User: Here is the target, a Hedgehog/Intein (Hint) domain-containing protein: MPLRNRVLPTGEIVADPARGTLTGNRGILVASDGRMMSRQWAGKAWITCVLEFQNRRRPVAQPHTWTELFFLDEAVAFAAGHRPCAYCRRADYTAYRDRFPGAPKAVEMDAILHAERLDRREKRLHECPLDDLPDGAFILHERAPHLVSGDGLLPYAPHGYLQAIPRRSGSAMVLTPPATLTVLAHGYRPLLHPTARAPR

Here is the starting binder, an antibody Fv: VH: QVQLVQSGAEVKKPGASVKVSCKASGYDITNLFINWMRQAPGQGLEWMGWIVLYESMIKYADKFQGRVTFTLDTSISTAYMELSRLRSDDTAVYYCARDDEDGDVLVYWGQGTLVTVSS VL: DVVMTQSPLSLPVTLGQPASISCRSSQSLLSTNDVTLLHWYLQKPGQSPQLLIYKVSKRFSGVPDRFSGSGSGTDFTLKISRVEAEDVGVYYCMQELYLPNTFGQGTKLEIK

Computed backbone of the complex, before any changes:
Amino acid sequence: MPLRNRVLPTGEIVADPARGTLTGNRGILVASDGRMMSRQWAGKAWITCVLEFQNRRRPVAQPHTWTELFFLDEAVAFAAGHRPCAYCRRADYTAYRDRFPGAPKAVEMDAILHAERLDRREKRLHECPLDDLPDGAFILHERAPHLVSGDGLLPYAPHGYLQAIPRRSGSAMVLTPPATLTVLAHGYRPLLHPTARAPR
Amino acid sequence: QVQLVQSGAEVKKPGASVKVSCKASGYDITNLFINWMRQAPGQGLEWMGWIVLYESMIKYADKFQGRVTFTLDTSISTAYMELSRLRSDDTAVYYCARDDEDGDVLVYWGQGTLVTVSS
Amino acid sequence: DVVMTQSPLSLPVTLGQPASISCRSSQSLLSTNDVTLLHWYLQKPGQSPQLLIYKVSKRFSGVPDRFSGSGSGTDFTLKISRVEAEDVGVYYCMQELYLPNTFGQGTKLEIK
């Protein structure tokens, strides 16, 4: 039975057997006995790391254990309100921070992202003209997450992106936080799942 | 003015363990972050791993996996490195180090702790 | 693991003359977003290492302008335009793009 550790573009953590390409954490979400706690975050540092042997960690004084989360790719993680880890992904963190409004340090960046990703305990959405969105942004289209990619929208599924539909004009309900939209607009290239490529 | 002050030199026998401390001062303790390196006599520097409080991360270099443990005591702003099942080739100066707030890597280094492993 | 290879390993230099140290990585250090995390350290005799150059070419605060770094991809160079007595020690290049972070073997600079 798959653990409840898959993150959707909406920020929700679900159980799904599909493999992602990116890992991360939001602090300790697992009780000392190994059960998932009801909370979906433990602090404001919501990060991503590349896939590694993360389960070899030793307990630390604080936190003793951290909960490994999995994402289809970085665009999903961005939509959920995560950023590159400053330590295991330093090069990408540097590129992300340099493009972040004001280039603040990690603690301030996380405070901004927290205010942009959540309204109290629920995912915050942002209304924006679809034509203004950079590639790599996520929107809700017909109640389902879609990746903005060139002149198309790619429906999200846990195992990968589905066939593109036309990108239309008008307003969109955006999952990706505004500060991260700025990062993408300034040329940050997210790690995308292979199914995100539009071949031809 | 960040300072890292390490515990004193130690002499150990093969098979024992050693625990080196690294006390940090001069910065916001809510972001305690420490790299560990070592340098065998006459040899170069070797990265052992890091521990990060703020992002809840720990990484051990594969070479030391299973023998090394990093811990933090936030109440006294101190990081610890414990190396078990010591061998004679673990004789080295052990360093703690961290980045500055501007992202410059390994700017602040402790003074080093000589650990000698001999029968 | 990324292997960092320095050349030369021993570098005797006449005081006041230039010095050049090469560092080669076993794979490219250029990241997806064009960041290169290649750094240079000096360990003076009896001291802890100190940062000289970060991100290939950026001089750390307080480092004299006779030190410069250059390079890209897999090949990097540290130059000292005029060697002074306080420059004696072992120079290390270090990469932090890939875990484990790795250092070169070191280049021991000595005054002839």
């Amino acid at each position: 039975m798959p653990l409840r550790n898959r993150v959707l573009p909406t920020g929700e953590i679900v159980a799904d057997p599909a493999r992602g390409t990116l890992t991360g954490n939001r602090g300790i979400l697992v009780a000392s006995d190994g059960r998932m706690m009801s909370r979906q975050w433990a602090g404001k540092a919501w990060i991503t790391c590349v896939l590694e042997f993360q389960n070899r960690r030793r307990p630390v004084a604080q936190p003793h254990t951290w909960t490994e989360l999995f994402f289809l790719d970085e665009a999903v993680a961005f939509a959920a309100g995560h950023r590159p880890c400053a330590y295991c992904r330093r090069a990408d963190y540097t590129a992300y921070r340099d493009r972040f409004p004001g280039a603040p340090k990690a603690v301030e960046m996380d405070a901004i992202l927290h205010a942009e990703r959540l309204d109290r305990r629920e995912k915050r959405l942002h209304e924006c003209p679809l034509d203004d969105l950079p590639d790599g942004a996520f929107i809700l289209h017909e109640r389902a997450p879609h990746l903005v990619s060139g002149d198309g929208l790619l429906p999200y599924a846990p195992h990968g992106y589905l066939q593109a539909i036309p990108r239309r004009s008008g307003s969109a309900m955006v999952l990706t936080p505004p500060a991260t939209l700025t990062v993408l607009a300034h040329g940050y290239r997210p790690l995308l799942h292979p199914t995100a490529r539009a071949p031809r | 003015q960040v300072q890292l002050v390490q515990s004193g030199a130690e002499v150990k026998k093969p098979g024992a363990s050693v625990k080196v401390s690294c006390k940090a001062s001069g910065y916001d303790i809510t972001n305690l972050f420490i790299n560990w390196m070592r340098q065998a006599p006459g040899q170069g520097l070797e990265w052992m791993g890091w521990i990060v409080l703020y992002e809840s991360m720990i990484k051990y270099a594969d070479k030391f996996q299973g023998r090394v443990t990093f811990t933090l005591d936030t109440s006294i702003s101190t990081a610890y490195m414990e190396l078990s099942r010591l061998r004679s080739d673990d004789t080295a100066v052990y360093y703690c180090a961290r980045d500055d707030e501007d992202g410059d890597v390994l700017v602040y280094w402790g003074q080093g702790t000589l650990v000698t492993v001999s029968s | 693991d990324v292997v960092m290879t320095q050349s030369p390993l021993s570098l005797p230099v006449t005081l006041g003359q230039p010095a050049s140290i090469s560092c080669r990585s076993s794979q490219s250090l250029l990241s997806t977003n064009d960041v290169t995390l290649l750094h240079w350290y000096l360990q003076k005799p009896g001291q802890s290492p100190q940062l000289l150059i970060y991100k290939v070419s950026k001089r750390f605060s307080g480092v004299p302008d006779r030190f410069s770094g250059s390079g890209s991809g897999t090949d990097f160079t540290l130059k000292i335009s005029r060697v002074e007595a306080e420059d004696v020690g072992v120079y290390y290049c270090m990469q932090e793009l890939y875990l484990p972070n790795t250092f070169g073997q070191g280049t021991k600079l000595e005054i002839k």

Where do they meet?

Expert: VH CDR-H1 and CDR-H2 gather around the target's Tyr87, with CDR-H2 also reaching Ile47, Trp66 and Cys88. VL CDR-L1 lies against the target helix bearing Ala91 and Ala95. Acidic binder side chains pair with the target's Arg83, Arg90, Lys105 and Arg189.

All structures and outcomes here are computed estimates of the interface, with no measurements behind them. Numbering runs sequentially along each chain. Binder residues are marked VH or VL, and unmarked residues are the target's.

User: Does VH Phe33Ala improve complementarity with the target?

Expert: Yes, predicted binding improves, and this becomes the working design. In CDR-H1, phenylalanine rests against Tyr87. Alanine keeps that contact and adds a hydrogen bond from its backbone, although VH Glu101 loses its salt bridge to Lys105. Removing the bulky ring may let Tyr87 settle closer to the loop.

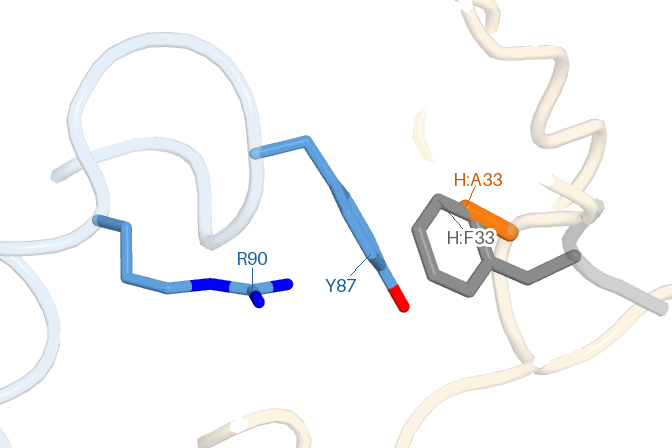
VH Phe33Ala beside Tyr87 and Arg90, with the old side chain gray, the new one orange and target residues blue. Each close-up shows one of several predicted models, with close polar atoms joined by dashes; some don't hold up in repeat predictions, and the text doesn't count them.

User: I'm curious whether VH Met57Pro/Ile58Leu holds the target more firmly than the working design does.

Expert: No, about as firmly in the model, so neither replacement is kept. In CDR-H2, methionine touches Cys49, whereas proline touches Trp66. VH position 58 loses a faint contact with Gln62, and VH Trp50 loses Cys88. The contact gained may offset those lost.

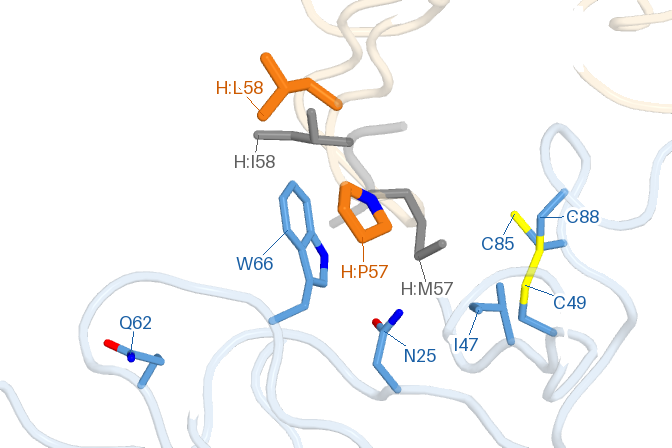
VH Met57Pro/Ile58Leu with target residues including Cys49, Gln62, Trp66 and Cys88.

User: Assume VH Gly103Ile/VL Thr32Arg is introduced. Is binding predicted to drop?

Expert: No, it is predicted to rise, and both replacements join the working design. In CDR-L1, arginine keeps threonine's backbone hydrogen bond to Arg189, adds a bond to that residue's backbone, and is long enough to lie against Leu191. In CDR-H3, isoleucine gives up glycine's backbone bond to Arg90 and only grazes Arg97.

Arg97 also trades a salt bridge with VH Asp102 for a bond to the backbone of VH Glu101, while VH Lys59 and VH Tyr60 reach Asn55. Since the replacements arrive together, neither can take the credit alone.

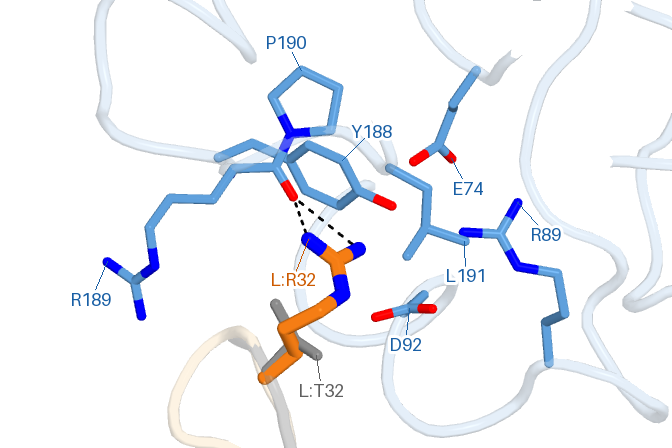
VL Thr32Arg with target residues including Arg189, Pro190 and Leu191.

User: Would you keep VH Ala33Thr or drop it?

Expert: Either way; predicted binding hardly shifts, so alanine stays. Threonine still touches Tyr87 but loses the backbone hydrogen bond, and the Asn55 contacts disappear. New links, including VH Asp99 to Tyr87 and VH Asp102 to Lys105, may compensate.

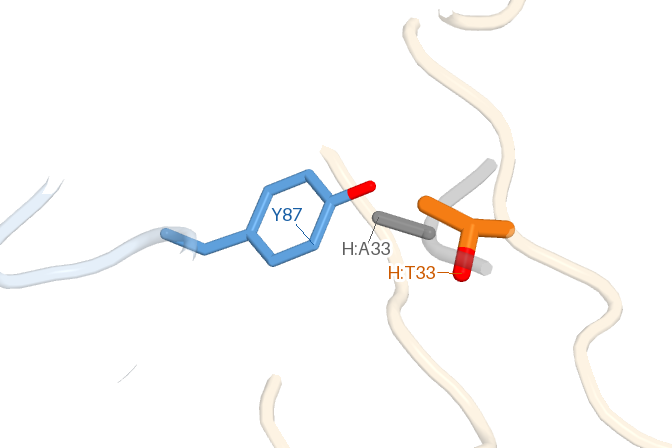
VH Ala33Thr beside Tyr87.

User: Does VH Glu55Val/Asp104Leu bind more tightly than the working design?

Expert: No, computed binding is essentially unchanged, and the pair is set aside. In CDR-H2, valine keeps glutamate's contacts with Ile47 and Tyr87 but loses the rest, including the Arg83 salt bridge. In CDR-H3, leucine exchanges aspartate's salt bridge to Arg97 for packing against Ala86, Arg90 and Tyr93. Added nonpolar contact may balance the lost charge pairs.

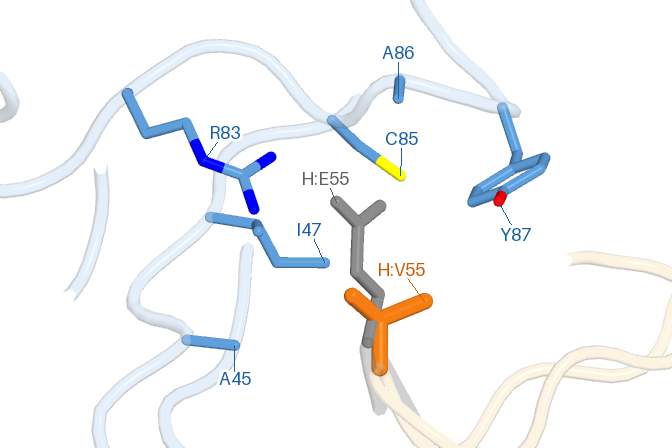
VH Glu55Val with target residues including Ile47, Arg83 and Tyr87.

User: Does VH Asp104Ser improve the fit at the interface?

Expert: No, predicted binding is unchanged, so aspartate remains. Serine loses the Arg97 salt bridge but rests against Arg90, and VH Asp102 pairs with Lys105. Aspartate, leucine and serine all keep a backbone hydrogen bond to Arg90, which may explain this position's tolerance.

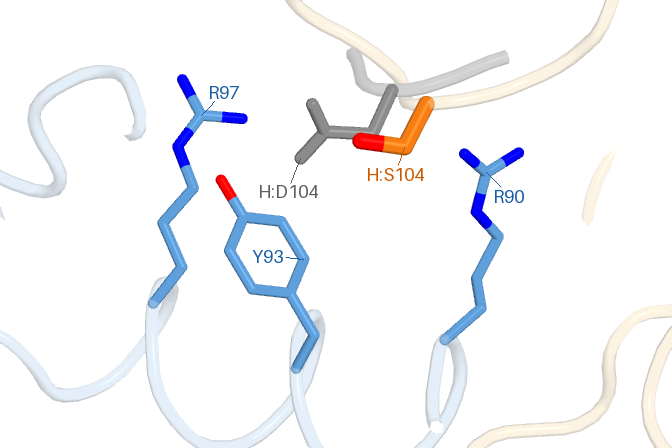
VH Asp104Ser with Arg90, Tyr93 and Arg97.

User: I wonder whether VL Asn33Asp leaves the target more firmly bound.

Expert: No, it is modelled as just as firmly bound, and asparagine stays. In CDR-L1, asparagine hydrogen-bonds to Asp92 and the Arg189 backbone while touching Ala95 and Tyr188. Aspartate keeps only Ala95 and puts a negative charge near the acidic Asp92. VL Asp34 also loses its Arg189 salt bridge, while VL Arg32 gains a bond to Tyr188. These mostly unfavorable changes do not explain the level result.

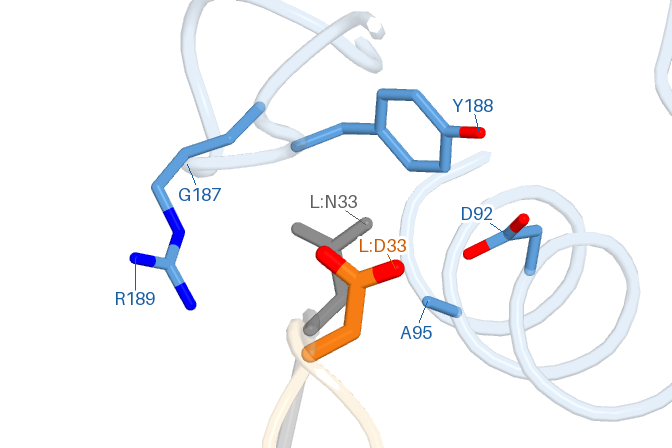
VL Asn33Asp with target residues including Asp92, Ala95 and Arg189.

User: Suppose the design carries VH Leu32Thr/VL Leu97Phe. Is binding expected to fall?

Expert: No, it is expected to stay level, and neither is adopted. Leucine and threonine in CDR-H1 both merely brush Tyr87. In CDR-L3, phenylalanine makes fuller contact with Ala91 than leucine does, but VH Trp50 loses its contact with Cys88.

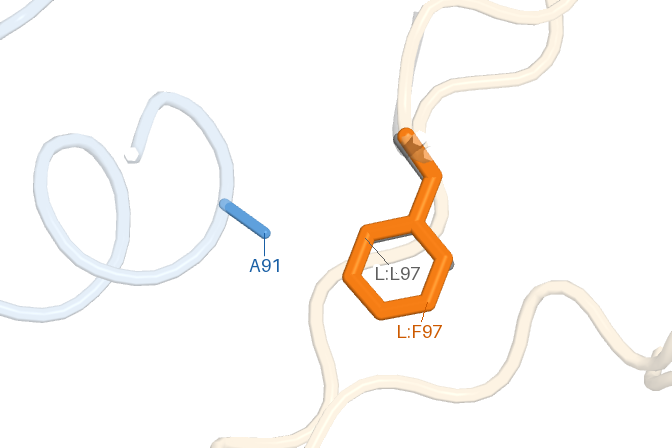
VL Leu97Phe beside Ala91.

User: Would you keep or drop VL Leu97Thr?

Expert: Keep it; predicted binding improves, so it enters the working design. Threonine, like leucine, hardly reaches Ala91, but nearby VL Leu99 now meets Cys88. The benefit may be indirect, with a smaller, more polar residue letting CDR-L3 sit better. The Asn55 contacts vanish here, as in several level designs, so they seem dispensable.

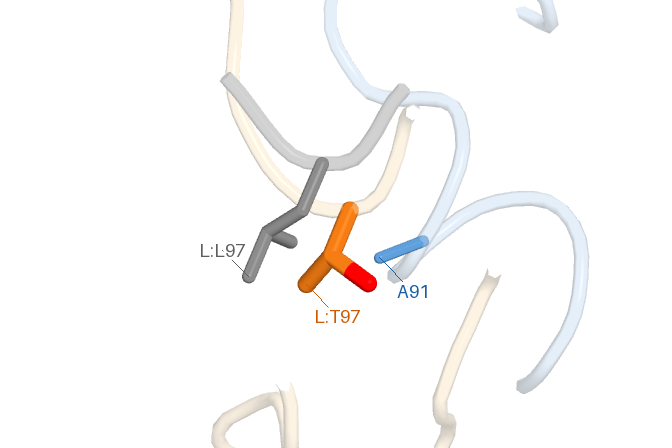
VL Leu97Thr beside Ala91.

User: Does VL Asn33Met bind the target more tightly than the working design?

Expert: No, predicted binding is about the same, so it is not kept. Methionine preserves the packing against Ala95, Tyr188 and Arg189 without asparagine's hydrogen bonds. VL Asp34 loses its Arg189 salt bridge, while VL Arg32 pairs with Glu74 and Asp92 but approaches the positive Arg89. These shifts may cancel.

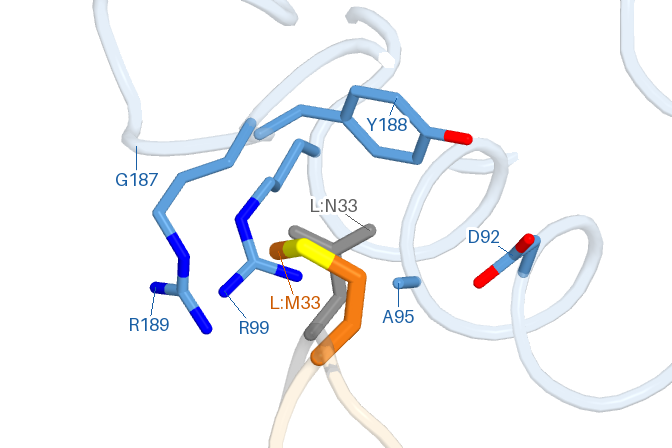
VL Asn33Met with target residues including Ala95, Tyr188 and Arg189.

User: Does VH Asn31Leu/Val52Pro make the surfaces more complementary?

Expert: No, modelled binding is unchanged, and the working design stands. VH position 31 only skims Tyr87 and Val107 with either residue. In CDR-H2, proline offers Tyr87 a compact nonpolar surface, much as valine does. Nearby, VH Ser56 shifts from Trp66 to Tyr87, and VH Glu55 loses Asn25 and Cys85.

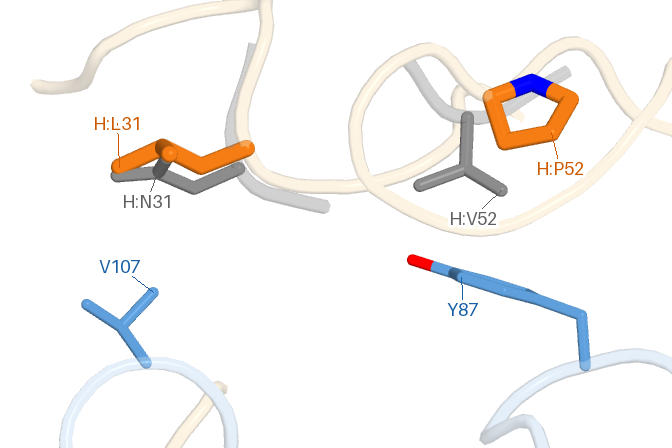
VH Asn31Leu/Val52Pro with Tyr87 and Val107.

User: I'd like to know whether VH Leu32Tyr/Asp99Ile gives a firmer hold.

Expert: No, the predicted hold is just as firm, so neither is carried forward. Tyrosine stays peripheral, like leucine, grazing Tyr87 and also Lys105. In CDR-H3, isoleucine replaces aspartate's Arg90 salt bridge with packing against Tyr87, and VH Trp50 loses Phe53. Arg90 still pairs with VL Glu96, which may soften the loss of charge.

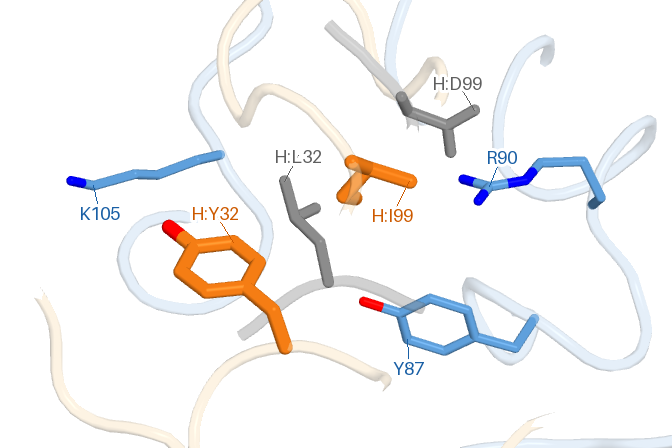
VH Leu32Tyr/Asp99Ile with Tyr87, Arg90 and Lys105.

User: If VH Ala33Gly is introduced, is binding predicted to drop?

Expert: No, it is predicted to stay level, and alanine is retained. Glycine keeps the backbone hydrogen bond to Tyr87 but loses the packing, the reverse of threonine. Since both match alanine, the advantage over phenylalanine probably comes from reduced bulk more than from either contact.

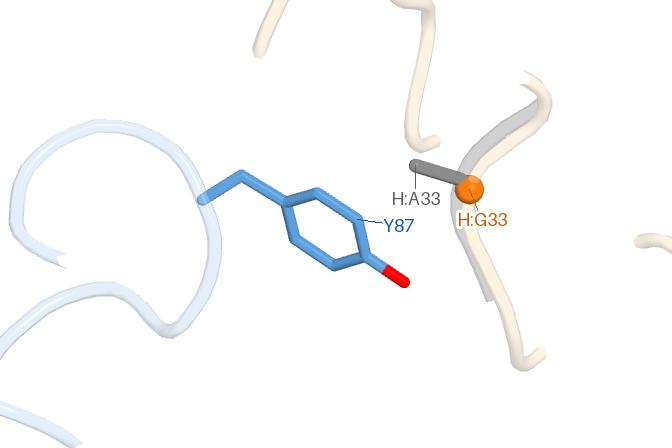
VH Ala33Gly beside Tyr87.

User: Is VH Ser56Asn one to keep or to drop?

Expert: Either would do; computed binding doesn't shift, so serine stays. Both residues lie against Trp66 from CDR-H2, and the backbone hydrogen bond moves from Asn25 to Trp66, apparently an even exchange.

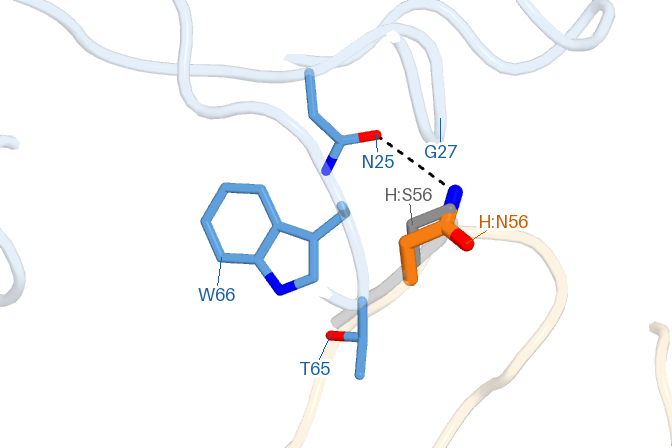
VH Ser56Asn with Asn25, Gly27, Thr65 and Trp66.

User: Is VH Trp50Tyr/VL Leu37Val a tighter binder than the working design?

Expert: No, expected binding is essentially the same, and the pair is left out. In CDR-H2, tryptophan spans Phe53, Tyr87 and Cys88. The smaller tyrosine covers only Tyr87 but hydrogen-bonds to the backbones of Tyr87 and Cys88. In CDR-L1, valine keeps leucine's contacts with Arg90 and Ala91. VH Ala33 and VL Glu96 lose some packing, while VL Arg32 bonds to the Pro190 backbone, so polar gains may make up for lost surface.

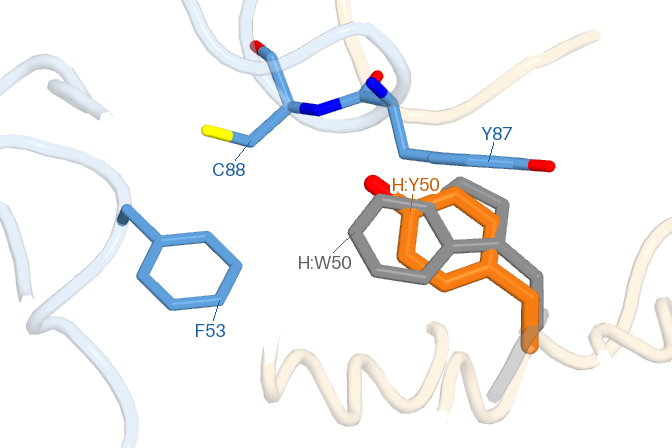
VH Trp50Tyr with Phe53, Tyr87 and Cys88.

User: Does VH Tyr54Trp improve complementarity?

Expert: No, predicted binding is unchanged, so tyrosine remains. Both CDR-H2 rings touch Ala45 and Val107 and hydrogen-bond to Asp110. Tryptophan trades packing against Asp110 for Lys44, and VH Asn31 settles against Val107. Either aromatic hydrogen-bond donor seems to suit this patch.

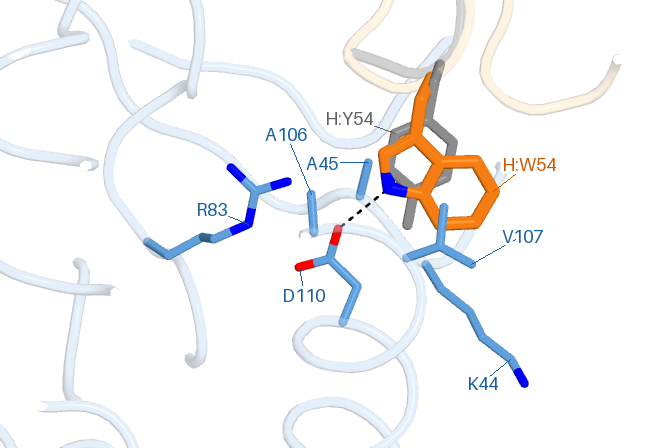
VH Tyr54Trp with target residues including Lys44, Ala45, Val107 and Asp110.

User: I'm curious whether VH Ser56Phe grips the target more firmly.

Expert: No, about as firmly by prediction, and serine is kept. Phenylalanine retains Trp66 and reaches Gly27 and Ile28, but loses the backbone hydrogen bond to Asn25. There appears to be room for a ring here, with no net reward.

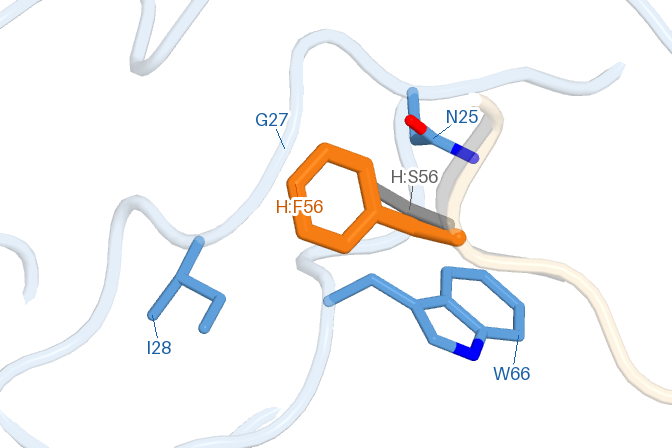
VH Ser56Phe with Asn25, Gly27, Ile28 and Trp66.

User: Which design ranks best overall?

Expert: The working design with VH Phe33Ala/Gly103Ile and VL Thr32Arg/Leu97Thr. Its predicted binding is far better than the starting design's, and its interface is modelled with confidence.

Its sequence is: VH: QVQLVQSGAEVKKPGASVKVSCKASGYDITNLAINWMRQAPGQGLEWMGWIVLYESMIKYADKFQGRVTFTLDTSISTAYMELSRLRSDDTAVYYCARDDEDIDVLVYWGQGTLVTVSS VL: DVVMTQSPLSLPVTLGQPASISCRSSQSLLSRNDVTLLHWYLQKPGQSPQLLIYKVSKRFSGVPDRFSGSGSGTDFTLKISRVEAEDVGVYYCMQETYLPNTFGQGTKLEIK

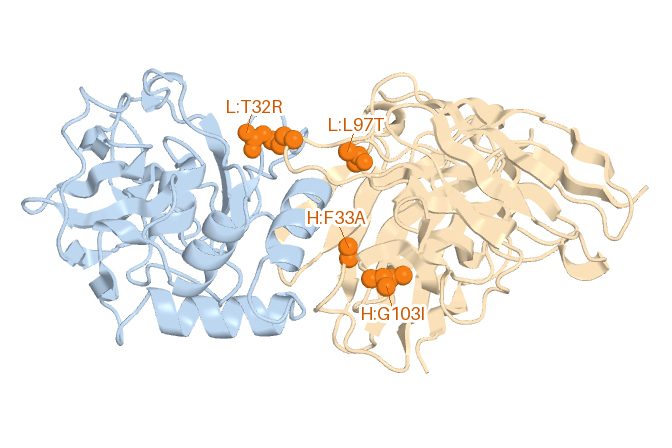
The whole final complex, with the target pale blue, the binder pale orange and side chains that differ from the start as orange spheres.

User: What does this target want from a binder?

Expert: The predictions favor an uncrowded, mostly nonpolar seat for Tyr87 and Cys88. It is built from a small residue at VH 33, an aromatic at VH 50 and a compact side chain at VH 52, supported by VH Met57 and VL Leu99. Alongside, an aromatic hydrogen-bond donor at VH 54 suits Val107 and Asp110.

Around that center, the best model pairs acids with the target's basic residues: VH Glu55 with Arg83, VH Asp99 and VL Glu96 with Arg90, VH Glu101 with Lys105, VH Asp104 with Arg97, and VL Asp34 with Arg189. Several of these pairs can give way to other contacts at no predicted cost.

The predictions also favor threonine at VL 97, and arginine at VL 32 together with isoleucine at VH 103. They argue against phenylalanine at VH 33 and a large hydrophobic residue at VL 97, and offer no reason to add bulk at VH 54 or VH 56.